# A nanobody against the helix and strand face of a RelE/ParE family toxin

A tyrosine on a helix marked the site examined on the target, a type II toxin-antitoxin system RelE/ParE family toxin. Around it lay helical alanines and leucines, several charged residues, and a strand near the N-terminus.

Target sequence: MNFRLYMDPTIHAVYATLPDKARDRVARFLLDSLTDPRAASAPYGDVDDGVMRLWASGDLAVVLLVGDATKTVTVLGITYAGLD

Starting nanobody: EVQLVESGGGLVQPGGSLRLSCAASGRTFSIIAMAWYRQAPGKGRELVAGIVLGTLTDYADSVKGRFTISRDNAKNTLYLQMNSLRPEDTAVYYCAASDNISSLSDLFNPESFDYWGQGTLVTVSS

A model of the two together, with the target as the first chain:
């Protein structure tokens, strides 16, 4: 059973404002990550707590919270540099 | 809960066009995927087109190149533009939505969808 993706209205608004190509890249990553979100991402920060994850690709970064007990992936942040 | 209401069905001649709309209301911020399904008389429900996260789409082979799915997240509305309609497109068209979908191929499984509209009838006949 895959993880379920959650995205609150604030993050949804950021996601919806991304340029089309950037939004497609984020969408592809998020959907593909749900089978094994830790394998699809890296630890957030210097200390690997197994819960906070980071995906970075060129000008995009996505911060995830992985909940094993709830089988959920929550998007905590999306950052887009707009260049490169 | 999520409520889905379809509109835009009707009678159209072969070769014609229709645009279906599906208005979503309620707890729509958790919706990951939306789709159009159809059911012709004597057949099961089948995927027509689906959209994941408002951008990633897939289509049944029988409608590729003729139908286009799109979603306006600001209006919480799903659209299906149907061009070059054929008599075999005659069916009841249903809007479906899911907050629990893990892959694009899940669009093809009606059990992936938790919310369904009442349907809108499309008849293609001369």
């Amino acid at each position: 059973m895959n993880f379920r993706l959650y995205m609150d209205p604030t993050i949804h608004a950021v996601y919806a404002t991304l340029p089309d190509k950037a939004r497609d890249r984020v969408a592809r990553f998020l959907l593909d990550s749900l089978t094994d979100p830790r394998a699809a991402s890296a630890p957030y920060g210097d200390v690997d707590d197994g819960v906070m994850r980071l995906w970075a690709s060129g000008d995009l970064a996505v911060v995830l919270l992985v909940g094993d007990a709830t089988k959920t992936v929550t998007v905590l942040g999306i950052t887009y540099a707009g260049l490169d | 809960e999520v409520q889905l209401v379809e509109s835009g069905g009707g009678l159209v001649q072969p070769g014609g066009s229709l645009r279906l709309s599906c208005a979503a209301s309620g707890r729509t911020f958790s919706i990951i995927a939306m789709a159009w399904y159809r059911q012709a008389p004597g057949k099961g429900r089948e995927l027509v087109a689906g959209i994941v996260l408002g951008t990633l789409t897939d289509y049944a082979d029988s409608v590729k190149g003729r139908f286009t799915i799109s979603r306006d997240n600001a209006k919480n509305t799903l659209y299906l533009q149907m061009n070059s309609l054929r008599p075999e497109d005659t069916a009841v068209y249903y809007c479906a939505a899911s907050d629990n979908i893990s892959s694009l191929s899940d669009l093809f499984n009606p059990e992936s969808f938790d919310y369904w509209g009442q349907g809108t009838l499309v008849t293609v006949s001369s």

All structures and binding outcomes were computational predictions, and none was measured experimentally. Residues were numbered sequentially along each chain, without an antibody numbering scheme. Each mutant was made from, and compared with, the current lead, initially the starting nanobody.

## CDR2 and the target helices

The first mutant carried L53Y. The original leucine, in the binder's CDR2, had rested against target L5, Y15, A27 and L30, with a backbone hydrogen bond to Y15. Tyrosine was predicted to weaken binding greatly. The complex could no longer be modelled reliably, perhaps because the phenol was too long and polar for this mostly hydrophobic pocket.

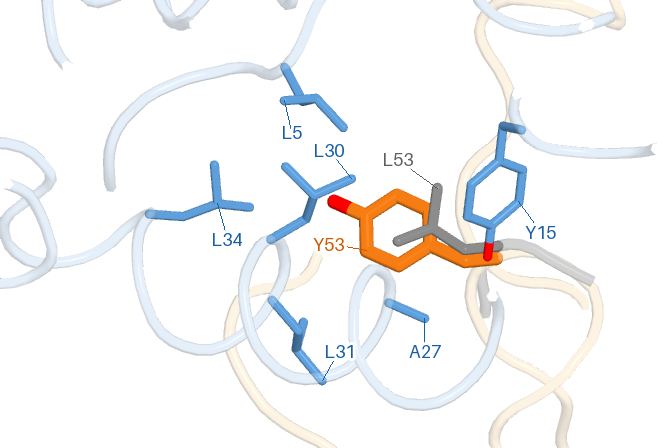
L53Y is shown with the old side chain in gray, the new one in orange, and target L5, Y15, A27, L30, L31 and L34 in blue. Only one of the repeated predictions is pictured each time, with dashes for its possible hydrogen bonds; some don't hold up in repeat predictions, and the text doesn't count them.

L53F replaced the same pocket leucine with a ring lacking the hydroxyl. This change was predicted to weaken binding, though less severely than tyrosine. With no dependable pose to inspect, the comparison only suggested that the ring fitted poorly and that the hydroxyl added to the penalty.

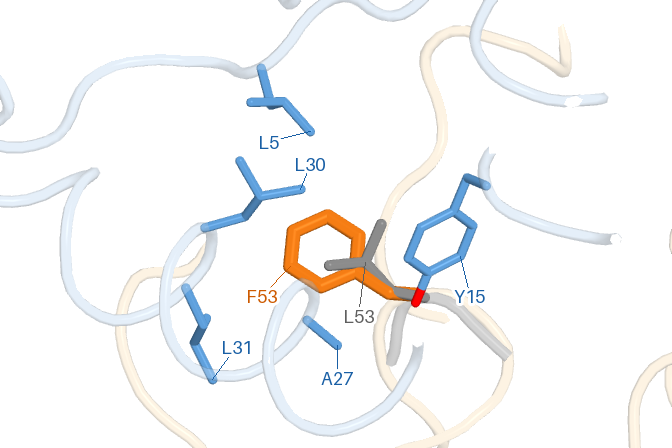
L53F is shown among target L5, Y15, A27, L30 and L31.

## Contacts across the three loops

In CDR3, S103R lengthened a serine that only grazed target L31. Predicted binding was essentially unchanged, and the change was not kept. Arginine brushed the same leucine just as lightly, suggesting a peripheral position with room for a long, charged side chain but little for it to grip.

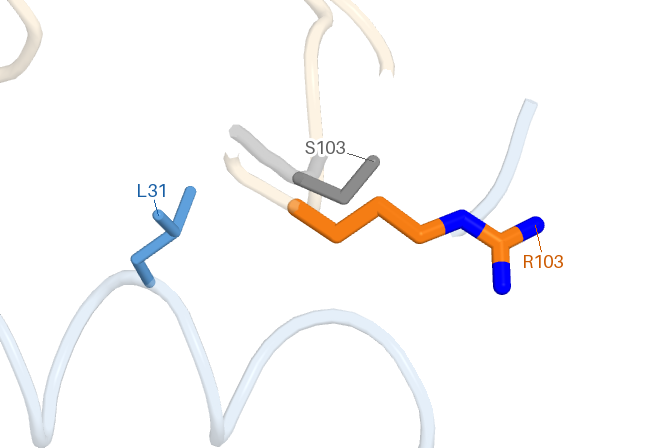
S103R is shown beside target L31.

F29I/I32F/V52M altered two CDR1 residues and one in CDR2, which had lain against target P9, L5 and L31, respectively. Together the changes were predicted to weaken binding, and the nanobody's placement became uncertain. All three side chains remained hydrophobic, so shape may have mattered, but no single change could be blamed.

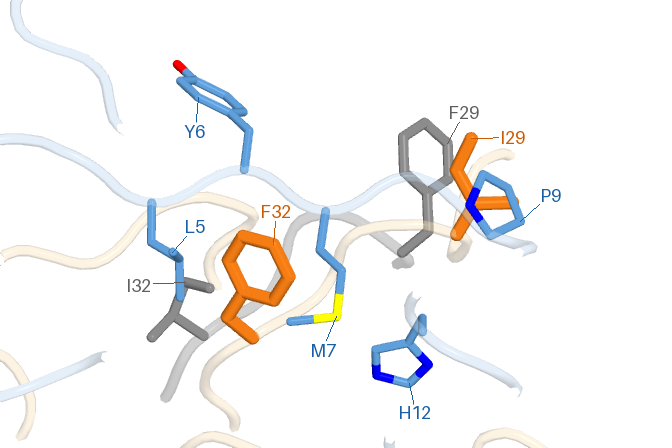
F29I and I32F are shown with target L5, Y6, M7, P9 and H12.

I32P put proline in place of the CDR1 isoleucine that contacted target L5. The prediction was for weaker binding, with no trustworthy set of new contacts. Proline restricts the backbone and lacks an amide hydrogen, so it may have distorted the loop as well as altering the packing against the strand.

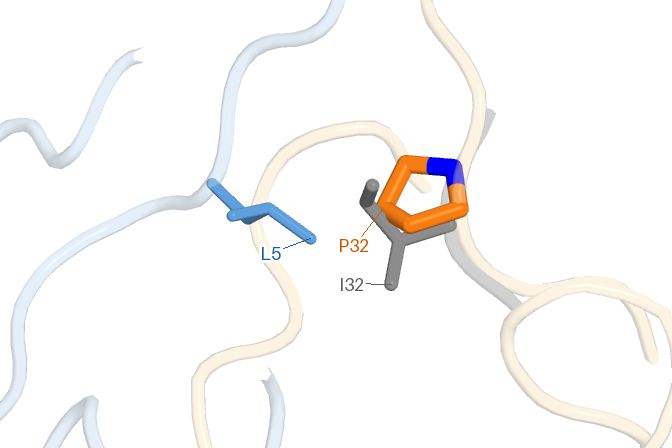
I32P is shown next to target L5.

S102L/D114W combined two CDR3 changes. Binder S102 had touched and hydrogen-bonded to target N2, whereas D114 had no consistent partner on the target. The pair was predicted to weaken binding and yielded no reliable complex. Loss of the serine hydroxyl was a possible cause, although the tryptophan could also have disturbed the loop.

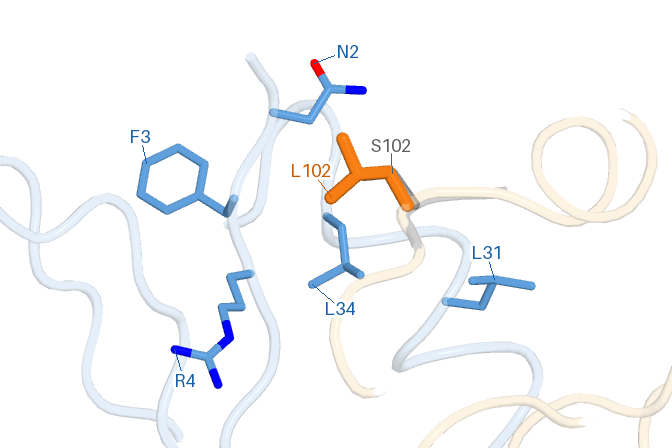
S102L is shown with target N2, F3, R4, L31 and L34.

L56M/S102Y changed the CDR2 leucine lying across target A27, R28 and L31, together with the serine beside target N2. Predicted binding weakened sharply, and the bound arrangement was unresolved. The mutant may have upset the helical and N-terminal contacts at once, but this result alone could not separate them.

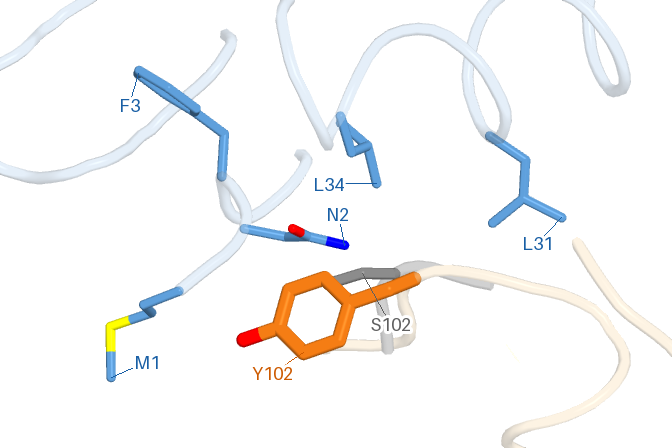
S102Y is shown with target M1, N2, F3, L31 and L34.

F29I/L53D exchanged the binder phenylalanine on target P9 and the pocket leucine beside target Y15. This mutant was predicted to weaken binding severely, and no credible pose emerged. Burying a carboxylate among nonpolar side chains is costly, which made aspartate the likelier cause, although F29I was never tested alone.

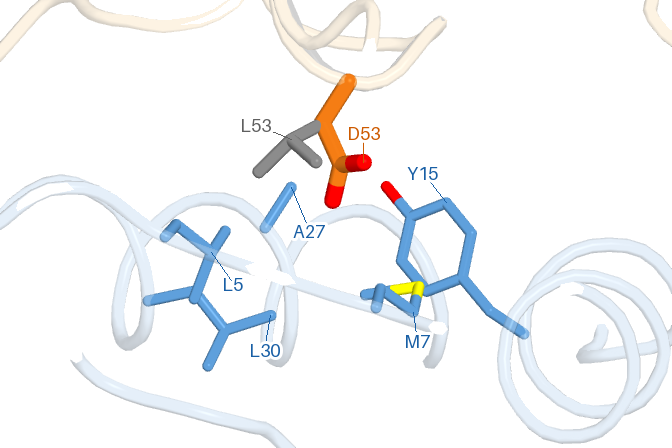
L53D is overlaid on the earlier design's pose, with target L5, M7, Y15, A27 and L30.

S102Y was then made by itself, replacing the serine that bonded to target N2. It was predicted to weaken binding and left the contacts undefined. Like the mutant containing S102L, it was consistent with limited room at this position. The loss was smaller than with L56M/S102Y, implying that methionine had done additional harm in that pair.

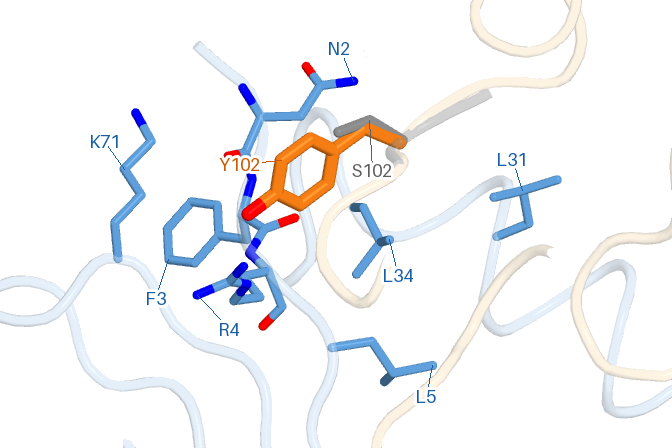
S102Y is overlaid on the earlier design's pose, near target N2, F3, R4, L5, L31 and L34.

V52M/L56D changed two CDR2 residues that shared target L31, with binder L56 also covering target A27 and R28. A large weakening of binding was predicted, and the nanobody could not be placed with confidence. Any attraction between aspartate and target R28 may have been outweighed by lost hydrophobic packing, though the methionine's share remained unknown.

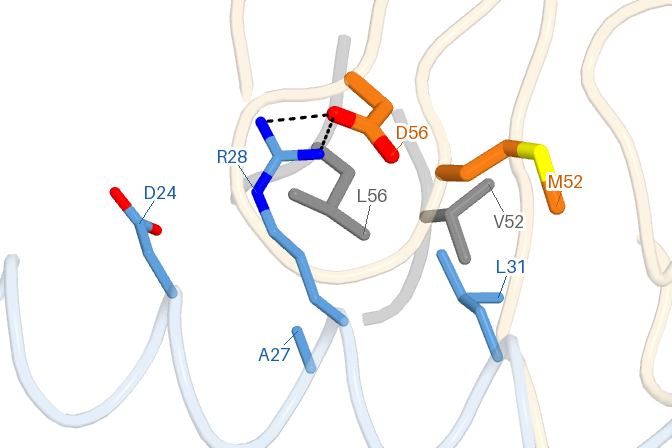
V52M/L56D is shown against target D24, A27, R28 and L31.

L53Q/D99Y replaced the pocket leucine and a CDR3 aspartate that formed a salt bridge with target R4. The combination was predicted to weaken binding. No reliable structure was available to distinguish the cost of a polar amide in the pocket from that of exchanging the charge for a ring.

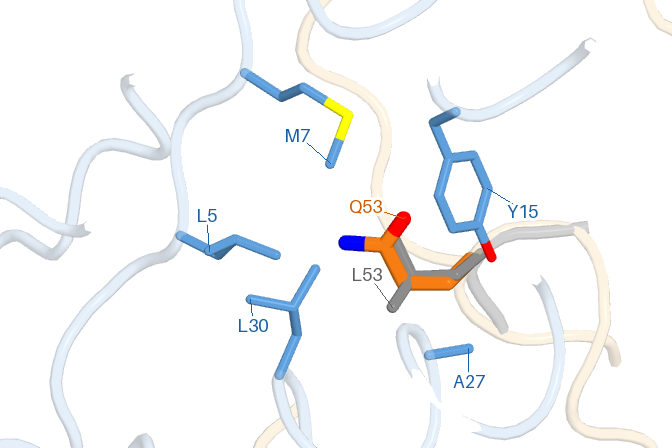
L53Q is overlaid on the earlier design's pose, with target L5, M7, Y15, A27 and L30.

L53W introduced the largest aromatic side chain where leucine had met target L5, Y15, A27 and L30. Binding was predicted to weaken greatly, again without a settled pose. All three aromatic replacements had now fared worse than leucine, suggesting that the pocket required a compact shape as well as hydrophobicity.

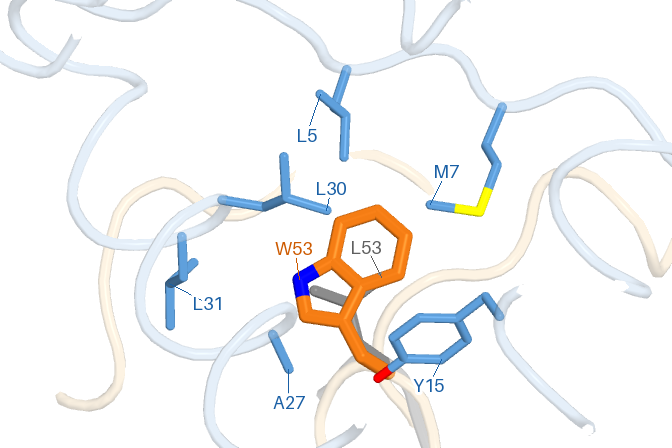
L53W is shown among target L5, M7, Y15, A27, L30 and L31.

G54Y added a side chain at the neighbouring CDR2 position, where glycine had made no lasting contact with the target. It was predicted to strengthen binding greatly, and the mutant became the current lead. The tyrosine hydrogen-bonded to target H12 and lay against Y15, A16 and R23. Elsewhere, binder L53 gained contact with target L31, and binder N100 bonded to target R4 and met Y6, while binder S102 lost its hydrogen bond to target N2. The ring probably helped by covering helical surface that glycine had left unused, without displacing the pocket leucine.

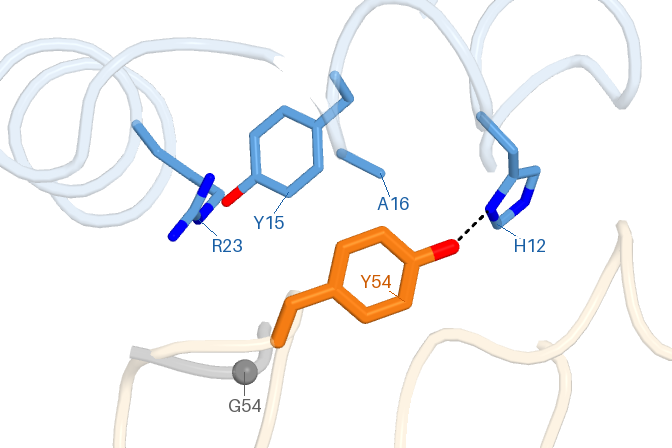
G54Y is shown with target H12, Y15, A16 and R23.

## The target strand and the polar rim

I101Y/D106Q was made in CDR3 of the lead carrying G54Y. Binder I101 had packed against target L5 and shared a main-chain hydrogen bond with it, while binder D106 formed a salt bridge with target R4. The changes were predicted to weaken binding sharply. Tyrosine kept the main-chain bond but packed against target L31 and L34 instead, and glutamine found no steady partner. Hydrogen bonds from binder T55 and S102 to target D24 and R4, respectively, also disappeared, as did contact between binder L104 and target L31. Either the lost charge or the redirected bulk could have unsettled the interface.

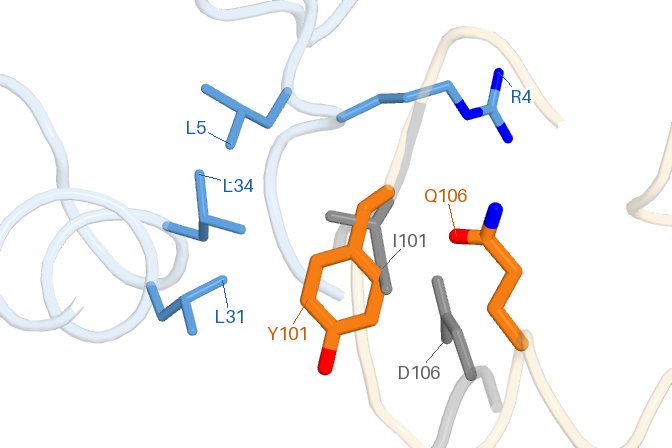
I101Y/D106Q is shown with target R4, L5, L31 and L34.

T55H replaced the CDR2 threonine that hydrogen-bonded to target D24. Much weaker binding was predicted, and the model gave no dependable complex. Although histidine can also donate a hydrogen bond, its larger ring probably could not reproduce the short reach and geometry of the threonine.

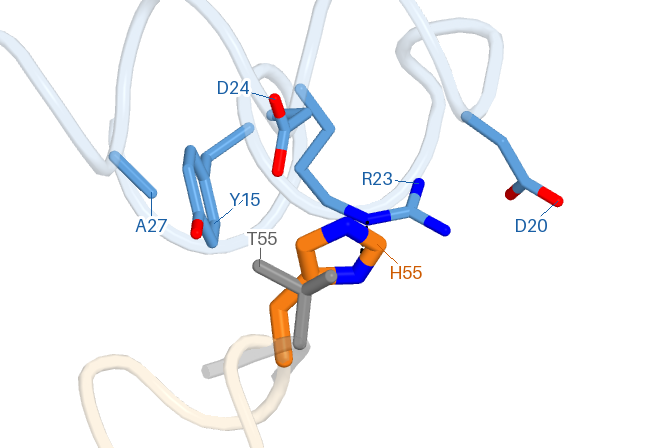
T55H is shown with target Y15, D20, R23, D24 and A27.

D99N/N100S altered adjacent CDR3 residues. In the current lead, binder D99 only skimmed target L5 and Y6 and no longer showed its original salt bridge, while binder N100 bonded to target R4 and rested on R4 and Y6. The pair was predicted to strengthen binding and was carried forward. Both new residues preserved those contacts, and binder I32 gained packing against target Y6. A smaller residue at position 100 or removal of an unpaired charge may have eased the fit, but neither change was isolated.

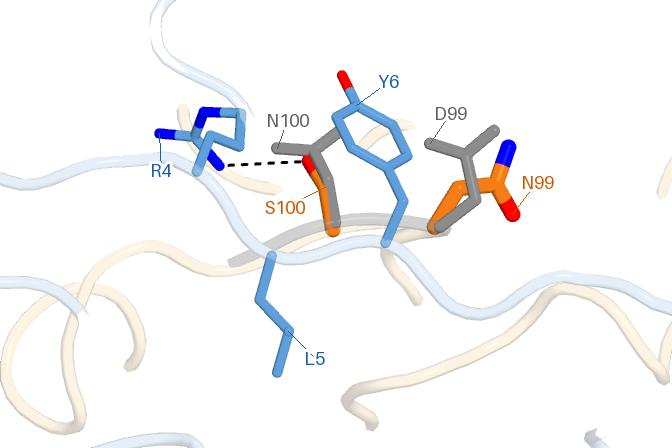
D99N/N100S is shown along target R4, L5 and Y6.

F29V/I31L/F108R followed on this new lead. In CDR1, binder F29 had contacted target P9, and both F29 and I31 had made backbone hydrogen bonds to target H12; binder F108, in CDR3, had no persistent target contact. The changes were predicted to strengthen binding, and all three were retained. Neither V29 nor R108 engaged the target steadily, and the binder's new L31 scarcely reached target H12. Binder S30 and framework N73 gained contacts with target H12 and A16, respectively, while binder V52 lost contact with target L31 and binder Y54 with target R23. This suggested some repositioning, but the contacts did not clearly explain the gain.

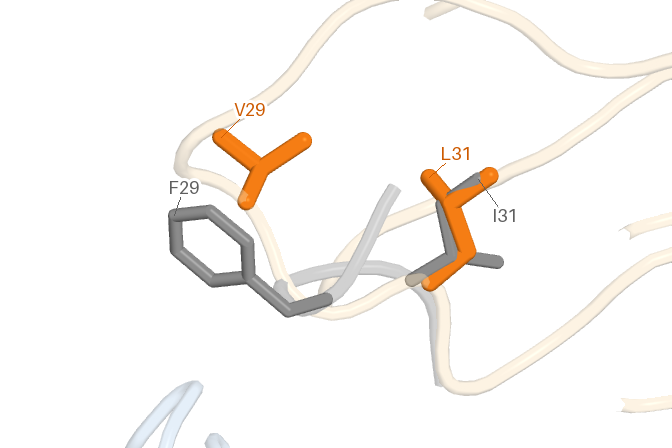
F29V and I31L are shown with the old binder overlaid on the new pose and no target residue near enough to draw.

S100Q lengthened the CDR3 serine that hydrogen-bonded to target R4 and lay against R4 and Y6. Glutamine was predicted to weaken binding and was not kept. It preserved the packing but lost the hydrogen bond. Binder S102 gained a bond to the backbone of target F3 but ceased packing against R4, and the links from binder D106 to target R4 and binder T55 to target D24 broke. Since both asparagine and serine had bonded to R4, glutamine was probably too long for this polar network.

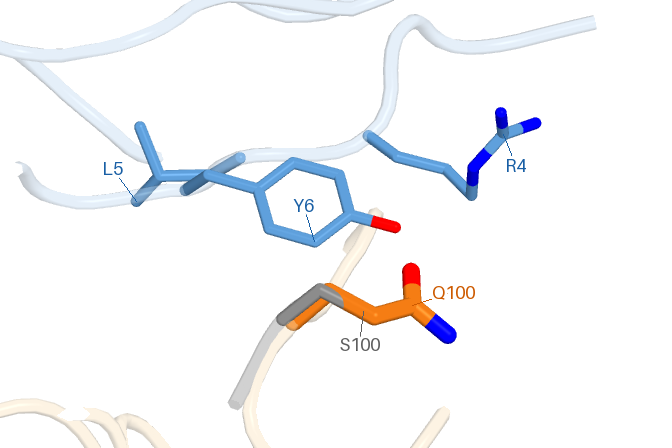
S100Q is shown with target R4, L5 and Y6.

## The interface as a whole

The best design carried F29V/I31L/G54Y/D99N/N100S/F108R. Together these changes were predicted to strengthen binding greatly over the starting nanobody, and the interface was modelled with confidence.

Final sequence: EVQLVESGGGLVQPGGSLRLSCAASGRTVSLIAMAWYRQAPGKGRELVAGIVLYTLTDYADSVKGRFTISRDNAKNTLYLQMNSLRPEDTAVYYCAASNSISSLSDLRNPESFDYWGQGTLVTVSS

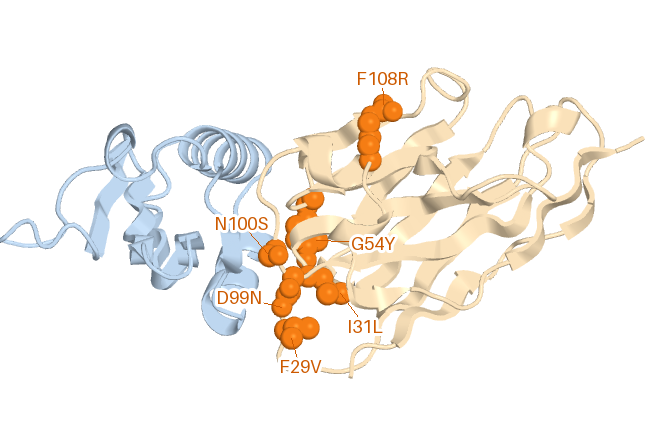
The final complex is shown with the target in pale blue, the binder in pale orange, and side chains differing from the start as orange spheres.

On the target helices, the predictions favored a distinct chemistry at each of four consecutive CDR2 positions. Binder position 53 suited a compact leucine against target Y15 and A27, and position 54 a tyrosine that covered target H12, Y15 and A16 while hydrogen-bonding to H12. Position 55 suited a small threonine bonded to target D24, and position 56 a leucine across target A27, R28 and L31.

Along the strand, the favored design surrounded target R4 with short polar side chains: binder S100 supplied a hydrogen bond, S102 packing, and D106 a salt bridge. Binder I101 paired with the backbone of target L5, and binder I32 covered target L5, Y6 and M7. At the rim, binder S30 met target M7 and H12, and binder N73 met target A16.

The predictions argued against aromatic residues at binder position 53, histidine at 55, proline at 32, glutamine at 100 and tyrosine at 102. Polar replacements for binder L53 or L56, added bulk at 101 and loss of the charge at 106 also appeared unfavorable, although that evidence came only from combined changes. Extra bulk was most clearly favored where a glycine had faced unused target surface, and was generally disfavored where a side chain already had a partner.